# Designing an antibody against a ribonuclease P protein

The target is the protein component of ribonuclease P, the enzyme that trims precursor tRNA, from a Marinimicrobia bacterium.

Target sequence: MKYSLSSADFKYVYSNSKSLLIQEIRYYYLKDQNPQLGFIVSRKYGNSVERNLFKRRCRHKFYELIKNGFPYSIIIKPKAQNIDWNIIKSSLESLNAEIT

The site centres on the target helix from A8 to N16 and the following strand, K18 to L21. Around them lie basic R26, K77 and K79, acidic D32 and E98, and hydrophobic I40.

The binder is an antibody Fv, starting from: VH: QVQLQESGPGLVKPSETLSLTCTVSGGSISDSYAIWGWIRQPPGKGLEWIGSIYFDGSTDYNPSLKSRVTISVDTSKNQFSLKMNSMTAADTAVYYCARGPDPDDATRYGEINSAIAYWGQGTLVTVSS VL: QSALTQPPSVSGAPGQRVAISCTGSSANSGAGIIVHWYQQLPRTAPKLLIYGNSDRASGVPDRFSGSQSGTSASLVITGLQPEDEADYFCQSMERSTVARVFGTGTKVTVL

Structure prediction before any mutation:
């Protein structure tokens, strides 16, 4: 997948990132020359369809941020079940506003 | 409050395998997103990272030790372990188990996960011929 | 494997300022080095002092500060106290191998 963290890059970002909790989503973020995206989405979040929908929506918003110069690799960990699209959009915009 | 305690033999013969166990109290390994690890320090010398185990069970090892090191978790005993094969006199050291911060314990702002926030008290392992 | 180089020792009188460098190789390239600092009092386990280059761990006095530039990091102790006499280690991570590396260590002596 485009902009997906490799296994080694995931460990590096997870190990060295700061984190921020916004609207029941924890964002791990690390300034990076080639920003990429990773996930920690457990079965507690929902079934495989629900987890994949969450990831697709996060990827869509992340691609928008990258096009506008967002300079961070991030790992996204939802802390609640079935987080809707409006929360994904607003929390990622709040993240961008707070860390850039 | 999370506490870490190393246990195992203090004396190992050359060429044999070291086995150490870290017992975790005040928190659960299976419920944690922290990074767990082993570090050693030869007497009077510096710190050397041995390896780490992540929340998904994956491991990373010091490249100079990788061929002879295994780190594993026993969730039923709330322990994680170090196994190091082919011990030599150069492996004589104090061995520490360690844990980073748990991001699920953080409030709004989290710490950096690779920081070693918790250390065991250390156990001396002597390799003698 | 990359090394992190520190001076073997630094010294200062009480109330003085000391600085400890931590210098990595180009293997930590990209967004610059990310370093944690540990204090080790005699015959004790190390204790986290500074993480993420500049953030103090809980309970660490503000006379301890950290900074980073390129492949180097620095720990500064102002208002040096007798209890600051200890060994200090930096630690970073090599991106390509995901290996953690400790610095060579610095003994701080209070005169």
């Amino acid at each position: 997948m485009k902009y997906s963290l490799s296994s080694a890059d995931f460990k590096y970002v997870y190990s060295n990132s700061k984190s921020l909790l916004i609207q029941e989503i924890r964002y791990y973020y690390l300034k990076d020359q080639n920003p990429q995206l990773g996930f920690i989405v457990s079965r507690k979040y929902g079934n495989s369809v629900e987890r994949n929908l969450f990831k697709r929506r996060c990827r869509h918003k992340f691609y928008e941020l990258i096009k506008n110069g967002f300079p961070y690799s991030i790992i996204i960990k939802p802390k609640a079940q079935n987080i809707d699209w409006n929360i994904i959009k607003s929390s990622l915009e709040s993240l961008n506003a707070e860390i850039t | 409050q999370v506490q870490l305690q190393e246990s195992g033999p203090g004396l190992v013969k050359p060429s044999e395998t070291l086995s150490l166990t870290c017992t975790v109290s005040g928190g659960s390994i299976s419920d944690s997103y922290a990074i767990w690890g082993w570090i050693r320090q030869p007497p009077g010398k510096g710190l050397e990272w041995i390896g780490s185990i992540y929340f998904d069970g994956s491991t990373d090892y010091n490249p100079s030790l990788k061929s002879r090191v295994t780190i594993s978790v026993d969730t039923s005993k709330n322990q994680f372990s170090l196994k190091m094969n082919s011990m030599t006199a150069a492996d004589t050291a104090v061995y520490y188990c360690a844990r980073g911060p748990d991001p699920d314990d953080a409030t709004r702002y989290g710490e950096i996960n690779s920081a070693i926030a918790y250390w065991g008290q250390g156990t001396l392992v002597t390799v003698s011929s | 494997q990359s090394a992190l180089t520190q001076p073997p020792s630094v010294s200062g009188a009480p109330g003085q300022r000391v600085a400890i460098s931590c210098t990595g190789s180009s293997a930590n390239s990209g967004a610059g080095i990310i370093v944690h600092w540990y204090q080790q009092l005699p015959r004790t386990a190390p204790k986290l002092l500074i993480y993420g280059n500049s953030d103090r761990a809980s309970g660490v006095p503000d006379r301890f500060s950290g900074s980073q530039s390129g492949t180097s990091a620095s720990l500064v102790i102002t208002g040096l106290q007798p209890e600051d006499e200890a060994d200090y280690f930096c630690q970073s991570m090599e991106r390509s191998t995901v290996a953690r590396v400790f610095g060579t260590g610095t003994k701080v002596t209070v005169l």

Antibody residues are labelled heavy or light, and all others belong to the target. Numbering runs sequentially along each chain, without an antibody numbering scheme. Binding was never measured; every structure and outcome here is a computed prediction.

## The target helix and its surroundings

Trial 1. Does the variant with heavy I35V and heavy S114Y lose affinity for the target?

Prediction: Yes, affinity is lost relative to the starting design. Heavy S114 hydrogen-bonds to the S15 backbone through both its backbone and its side chain, whereas tyrosine only grazes S15. The shorter heavy V35 keeps Y14 but also lets go of S15. Either replacement could loosen the hold on the helix, and neither is kept.

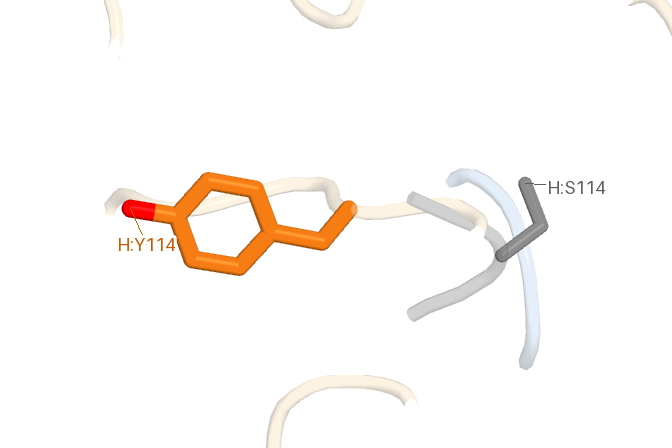
Heavy S114Y, with the old binder laid onto the new pose and no target residue near enough to draw; close-ups show old side chains in gray, new ones in orange and target residues in blue. Each close-up shows one of several predicted models, with close polar atoms joined by dashes; some don't hold up in repeat predictions, and the text doesn't count them.

Trial 2. What would you expect heavy Y54S, heavy F55L and light V98A to do to binding strength?

Prediction: Probably weaken it greatly. Heavy Y54 rests against K11, and heavy F55 against Y14 and I40, but their smaller replacements make no lasting contact. Light A98 keeps K11 and loses A8. Shrinking all three seems to leave the helix poorly covered, and the starting design stays.

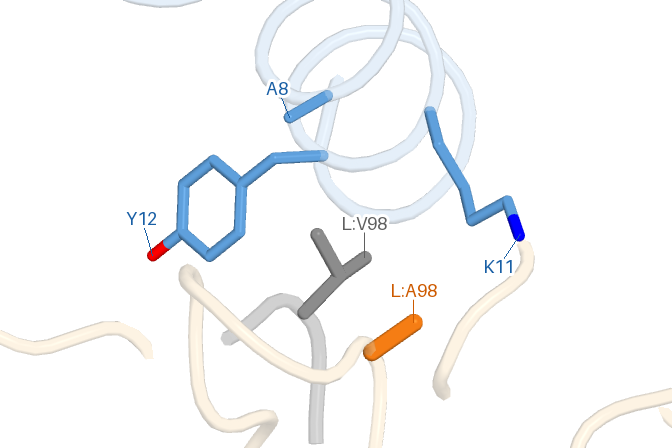
Light V98A with target A8, K11 and Y12.

Trial 3. How would you rate heavy T59W and heavy P103L as modifications to binding?

Prediction: Harmful, most likely. Heavy position 59 loses its backbone hydrogen bond to K11. Heavy P103 lies against Y28, while leucine only skims I40 through R43. The antibody sits differently on the target, so the local cause is hard to identify. Both replacements are dropped.

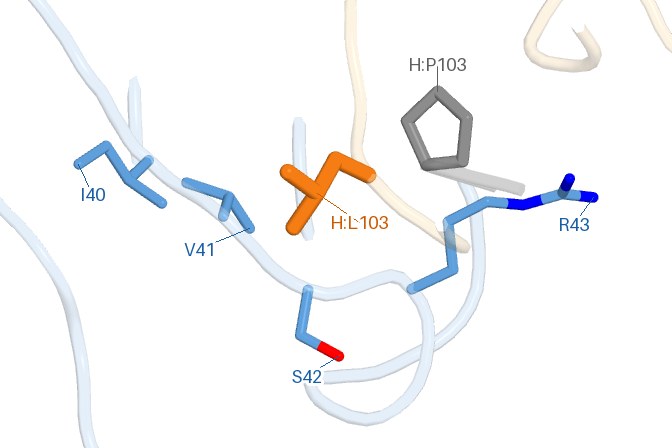
Heavy P103L with target I40, V41, S42 and R43, the old binder laid onto the new pose.

Trial 4. Is the variant with heavy S58W, heavy G110T and light M93D affinity-enhancing, affinity-reducing or neutral?

Prediction: Strongly affinity-reducing, and it is discarded. No reliable pose emerges, so only the old contacts offer clues. Heavy S58 hardly reaches K11, heavy G110 pairs its backbone with S19, and light M93 sits against Y12 and S15. Threonine might crowd the backbone pairing, and aspartate might bury a charge where methionine fits.

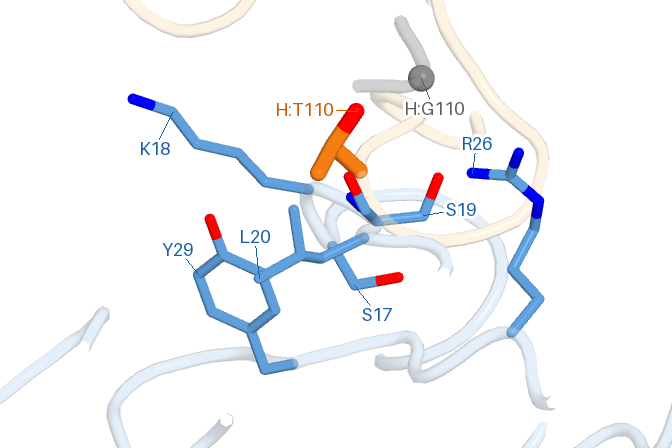
Heavy G110T with target S17 to L20, R26 and Y29, the variant laid onto the earlier design's pose.

Trial 5. Does the variant with heavy Y54M and heavy S114G lose affinity?

Prediction: No, it gains affinity. Heavy M54 keeps the tyrosine's contact with K11 and adds Y14, perhaps because its flexible chain adapts to the helix. Heavy G114 gives up serine's side-chain contacts but preserves the backbone hydrogen bond with S15. Their contributions cannot be separated, and both enter the best design so far.

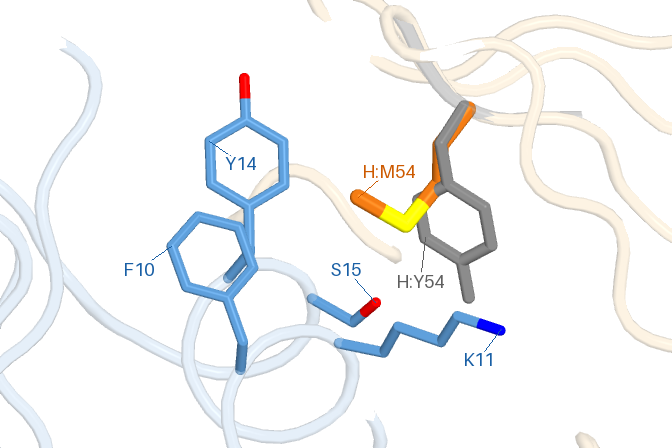
Heavy Y54M with target F10, K11, Y14 and S15.

## Acidic patches and the helix face

Trial 6. What, if anything, should heavy Y109R and light S29G do to binding strength?

Prediction: Probably little or nothing. Heavy R109 lies against L20 as tyrosine does, and turns a hydrogen bond with E98 into a salt bridge. The cost of drawing charges out of water may offset that pairing. Light position 29 is marginal to the interface before and after. Neither replacement is adopted here.

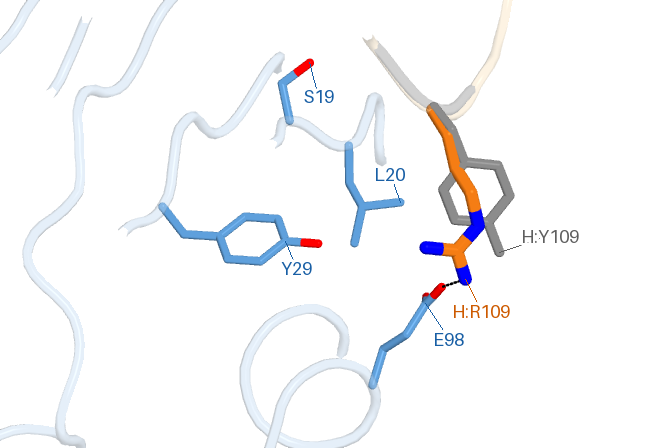
Heavy Y109R with target S19, L20, Y29 and E98.

Trial 7. How do heavy G114W and light G30R rate as modifications to binding?

Prediction: Very harmful, most likely, and neither is kept. Light R30 forms salt bridges with D9 and D32, where glycine merely brushes Q33. Heavy W114 presses against Y14 and S15 but loses the backbone hydrogen bond to S15. Bulk so close to the helix may cost more than the added contacts return.

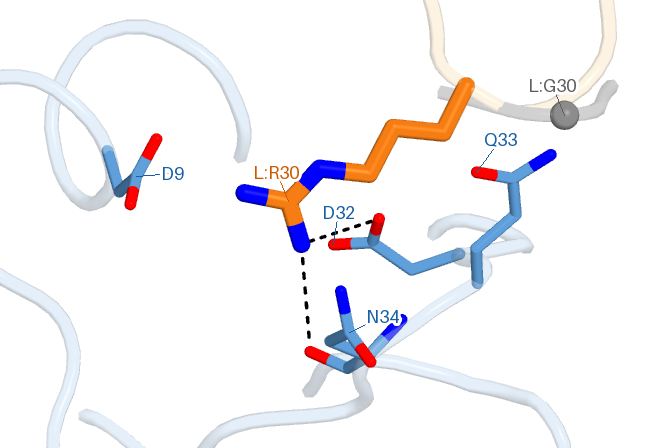
Light G30R with target D9, D32, Q33 and N34.

Trial 8. Would you classify heavy I35S, heavy P103N and light E94Q together as affinity-enhancing, affinity-reducing or neutral?

Prediction: Affinity-reducing. Heavy S35 loses isoleucine's packing against Y14 and S15, and heavy N103 trades proline's fit against Y28 for glancing contacts. Light position 94 stays at the fringe of Y12. Lost nonpolar contact with the tyrosines is a plausible cause, and the best design so far stands.

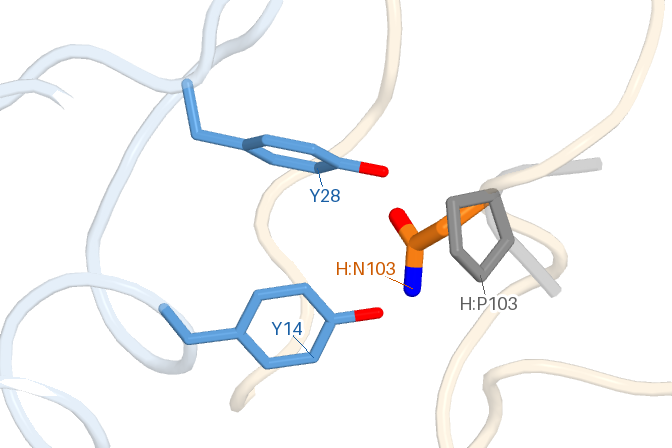
Heavy P103N with target Y14 and Y28.

Trial 9. Does the variant with heavy I35K and light E94A lose affinity?

Prediction: Yes, a great deal, so it is set aside. Heavy K35 no longer holds Y14 or S15, heavy M54 loses K11 and Y14, and heavy F55 loses Y14. Light A94, like glutamate, scarcely meets Y12. A charge at heavy position 35 appears to disturb the hydrophobic cluster around Y14.

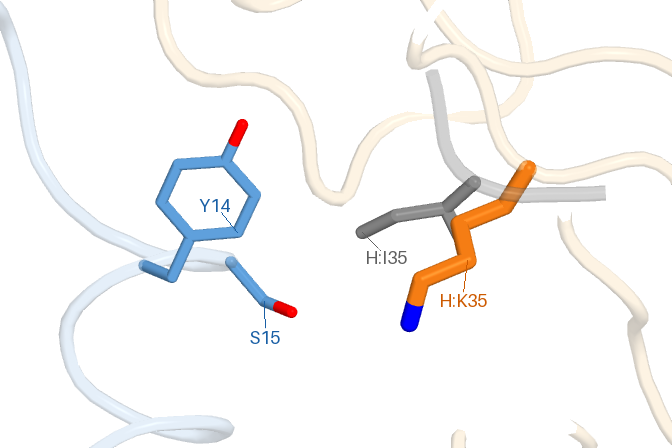
Heavy I35K with target Y14 and S15.

Trial 10. What would you expect light R95N and light R100W to do to binding?

Prediction: Probably weaken it sharply. Light R95 forms salt bridges with D9 and D32 while lying against Y12; short, neutral asparagine retains only a faint contact with Y12. Light W100 loses arginine's slight touch on S15. The missing salt bridges seem the likelier cause, and both replacements are dropped.

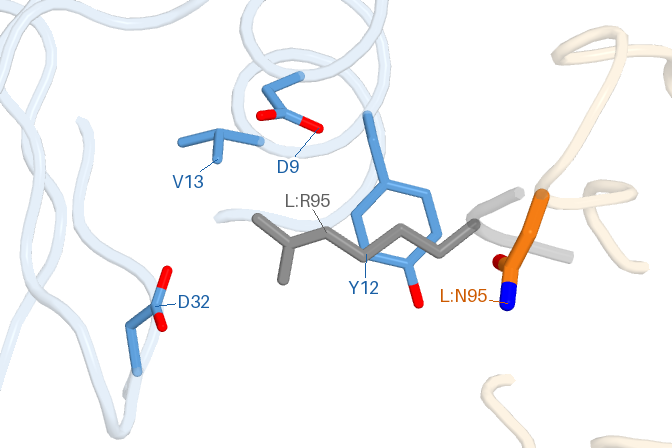
Light R95N with target D9, Y12, V13 and D32.

## The heavy CDR3 loop and its neighbours

Trial 11. How would you rate heavy Y109R, heavy I112P and heavy N113A as modifications to binding?

Prediction: Beneficial, most likely, and all three join the best design so far. Heavy R109 again keeps L20 and forms a salt bridge with E98. Heavy P112 keeps N16 and exchanges K18 for S17. Heavy A113 still touches Y14 but loses asparagine's hydrogen bond to its backbone.

Since the pair containing heavy Y109R is predicted to be neutral in trial 6, the other two replacements, or the combination, may account for the gain. Proline could stiffen the loop, but the contacts alone do not settle it.

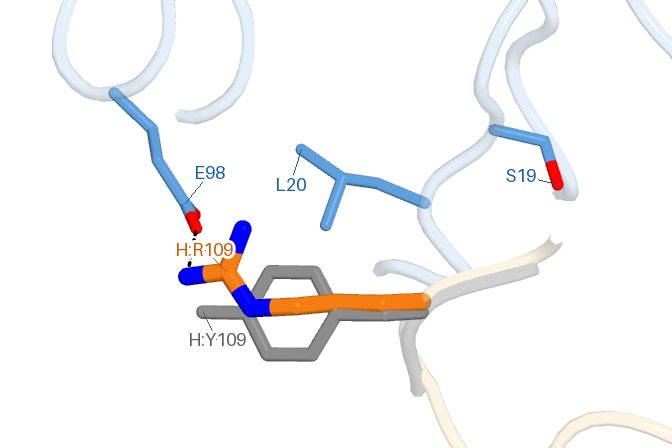
Heavy Y109R with target S19, L20 and E98.

Trial 12. Is the variant with heavy G114F and light I34F affinity-enhancing, affinity-reducing or neutral?

Prediction: Strongly affinity-reducing, and it is not kept. Heavy F114 preserves the backbone bond to S15 and adds packing there, while light F34 keeps L30 but loses N16. These modest changes do not explain so large a drop, although every trial with an aromatic ring at heavy position 114 fares poorly.

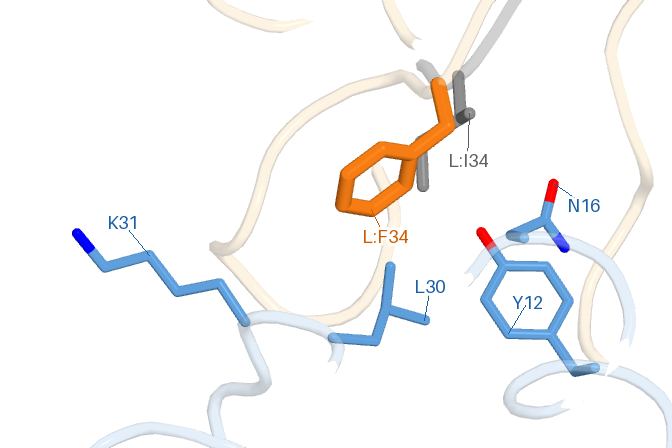
Light I34F with target Y12, N16, L30 and K31.

Trial 13. Does the variant with heavy F55K, heavy R108Y and light R95P lose affinity?

Prediction: Yes, much affinity is lost. Heavy K55 gives up Y14 and I40. Heavy Y108 reaches S19 and R26 but lacks arginine's salt bridge to E98 and backbone pairing with L21. Light P95 keeps Y12 without bridging D9 and D32. Any of these losses could matter, and all three replacements are dropped.

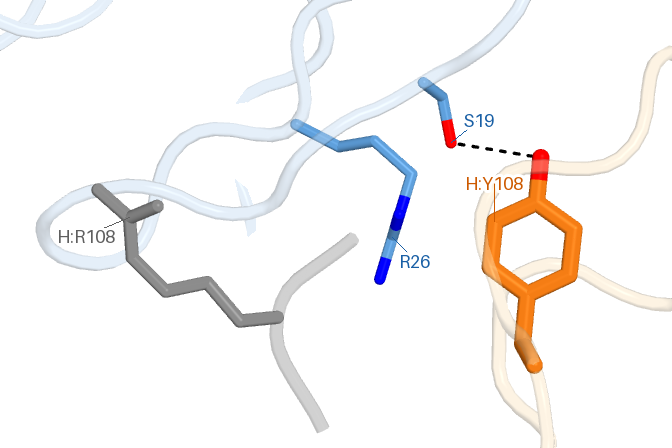
Heavy R108Y with target S19 and R26, the old binder laid onto the new pose.

Trial 14. What should heavy D104Y, heavy R108Q and heavy G110D do to binding strength?

Prediction: Probably weaken it greatly. Heavy Y104 lies against R26, K77 and K79 and hydrogen-bonds to K77, but cannot form aspartate's salt bridges. Heavy Q108 loses arginine's hold on L20, L21, R26 and E98, and heavy D110 loses the backbone bonds to S19. Charge pairing and strand pairing seem to fail together. The best design so far is unchanged.

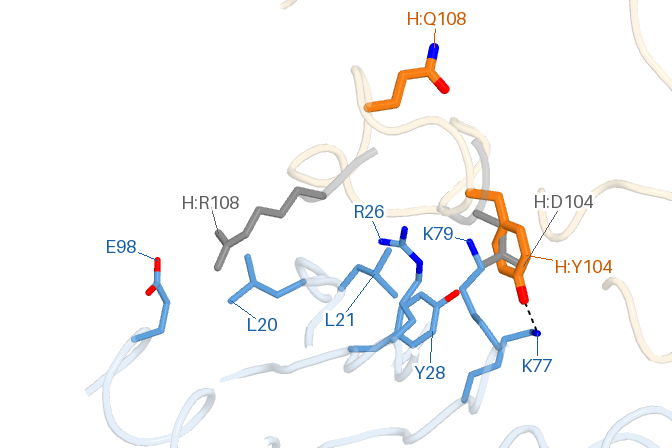
Heavy D104Y and heavy R108Q with target L20, L21, R26, Y28, K77, K79 and E98.

Trial 15. How do heavy I35T and light R95F rate as modifications to binding?

Prediction: Harmful, most likely, and neither is kept. Heavy T35 is branched like isoleucine but smaller and more polar, and it loses Y14 and S15. Light F95 stays against Y12 without the salt bridges to D9 and D32, suggesting that packing does only part of arginine's job.

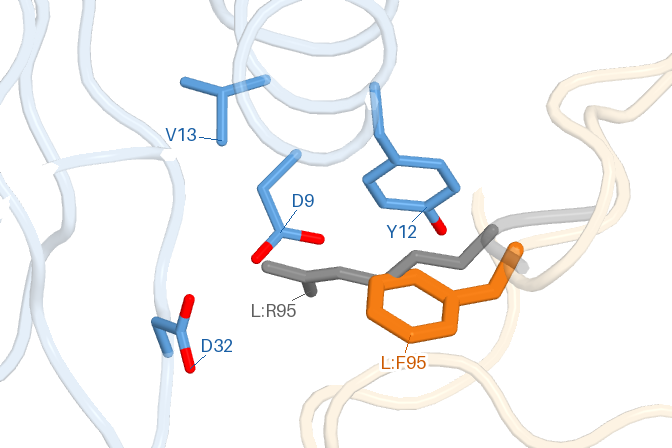
Light R95F with target D9, Y12, V13 and D32.

## The whole interface

The best design overall comes from trial 11 and is predicted to bind far better than the start. Its heavy chain carries Y54M, Y109R, I112P, N113A and S114G, and its light chain is unchanged.

Final sequence: VH: QVQLQESGPGLVKPSETLSLTCTVSGGSISDSYAIWGWIRQPPGKGLEWIGSIMFDGSTDYNPSLKSRVTISVDTSKNQFSLKMNSMTAADTAVYYCARGPDPDDATRRGEPAGAIAYWGQGTLVTVSS VL: QSALTQPPSVSGAPGQRVAISCTGSSANSGAGIIVHWYQQLPRTAPKLLIYGNSDRASGVPDRFSGSQSGTSASLVITGLQPEDEADYFCQSMERSTVARVFGTGTKVTVL

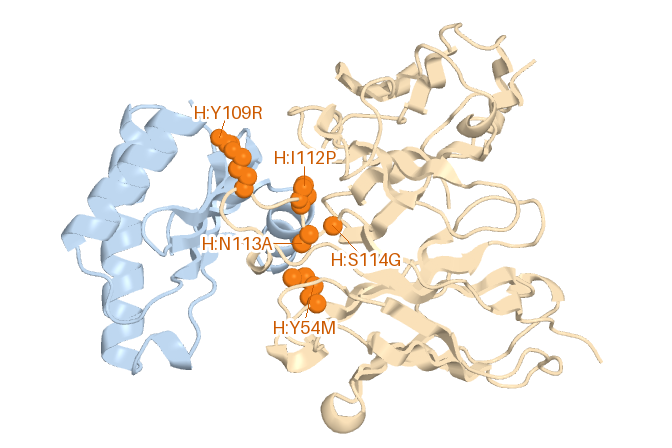
The final complex, with the target pale blue, the binder pale orange and side chains that differ from the start as orange spheres.

What does this target want from a binder?

Because every trial combines replacements, preferences at single positions are inferences. On the helix, the predictions favor hydrophobic side chains around Y14, supplied by heavy I35, heavy M54 and heavy F55, with light M93 and light V98 covering the adjoining surface.

They also favor close backbone contact: heavy G114 with S15, heavy G110 with S19, and heavy R108 with L21. Compact heavy P112 and heavy A113 suit the same loop. Around these contacts, they favor complementary charges: heavy D104 facing R26, K77 and K79, heavy R108 facing E98, and light R95 facing D9 and D32. Heavy position 109 appears to accept tyrosine or arginine.

The predictions disfavor smaller or charged residues at heavy positions 35 and 55, aromatic rings at heavy position 114, replacing heavy G110 or heavy P103, and removing the charge of heavy D104, heavy R108 or light R95.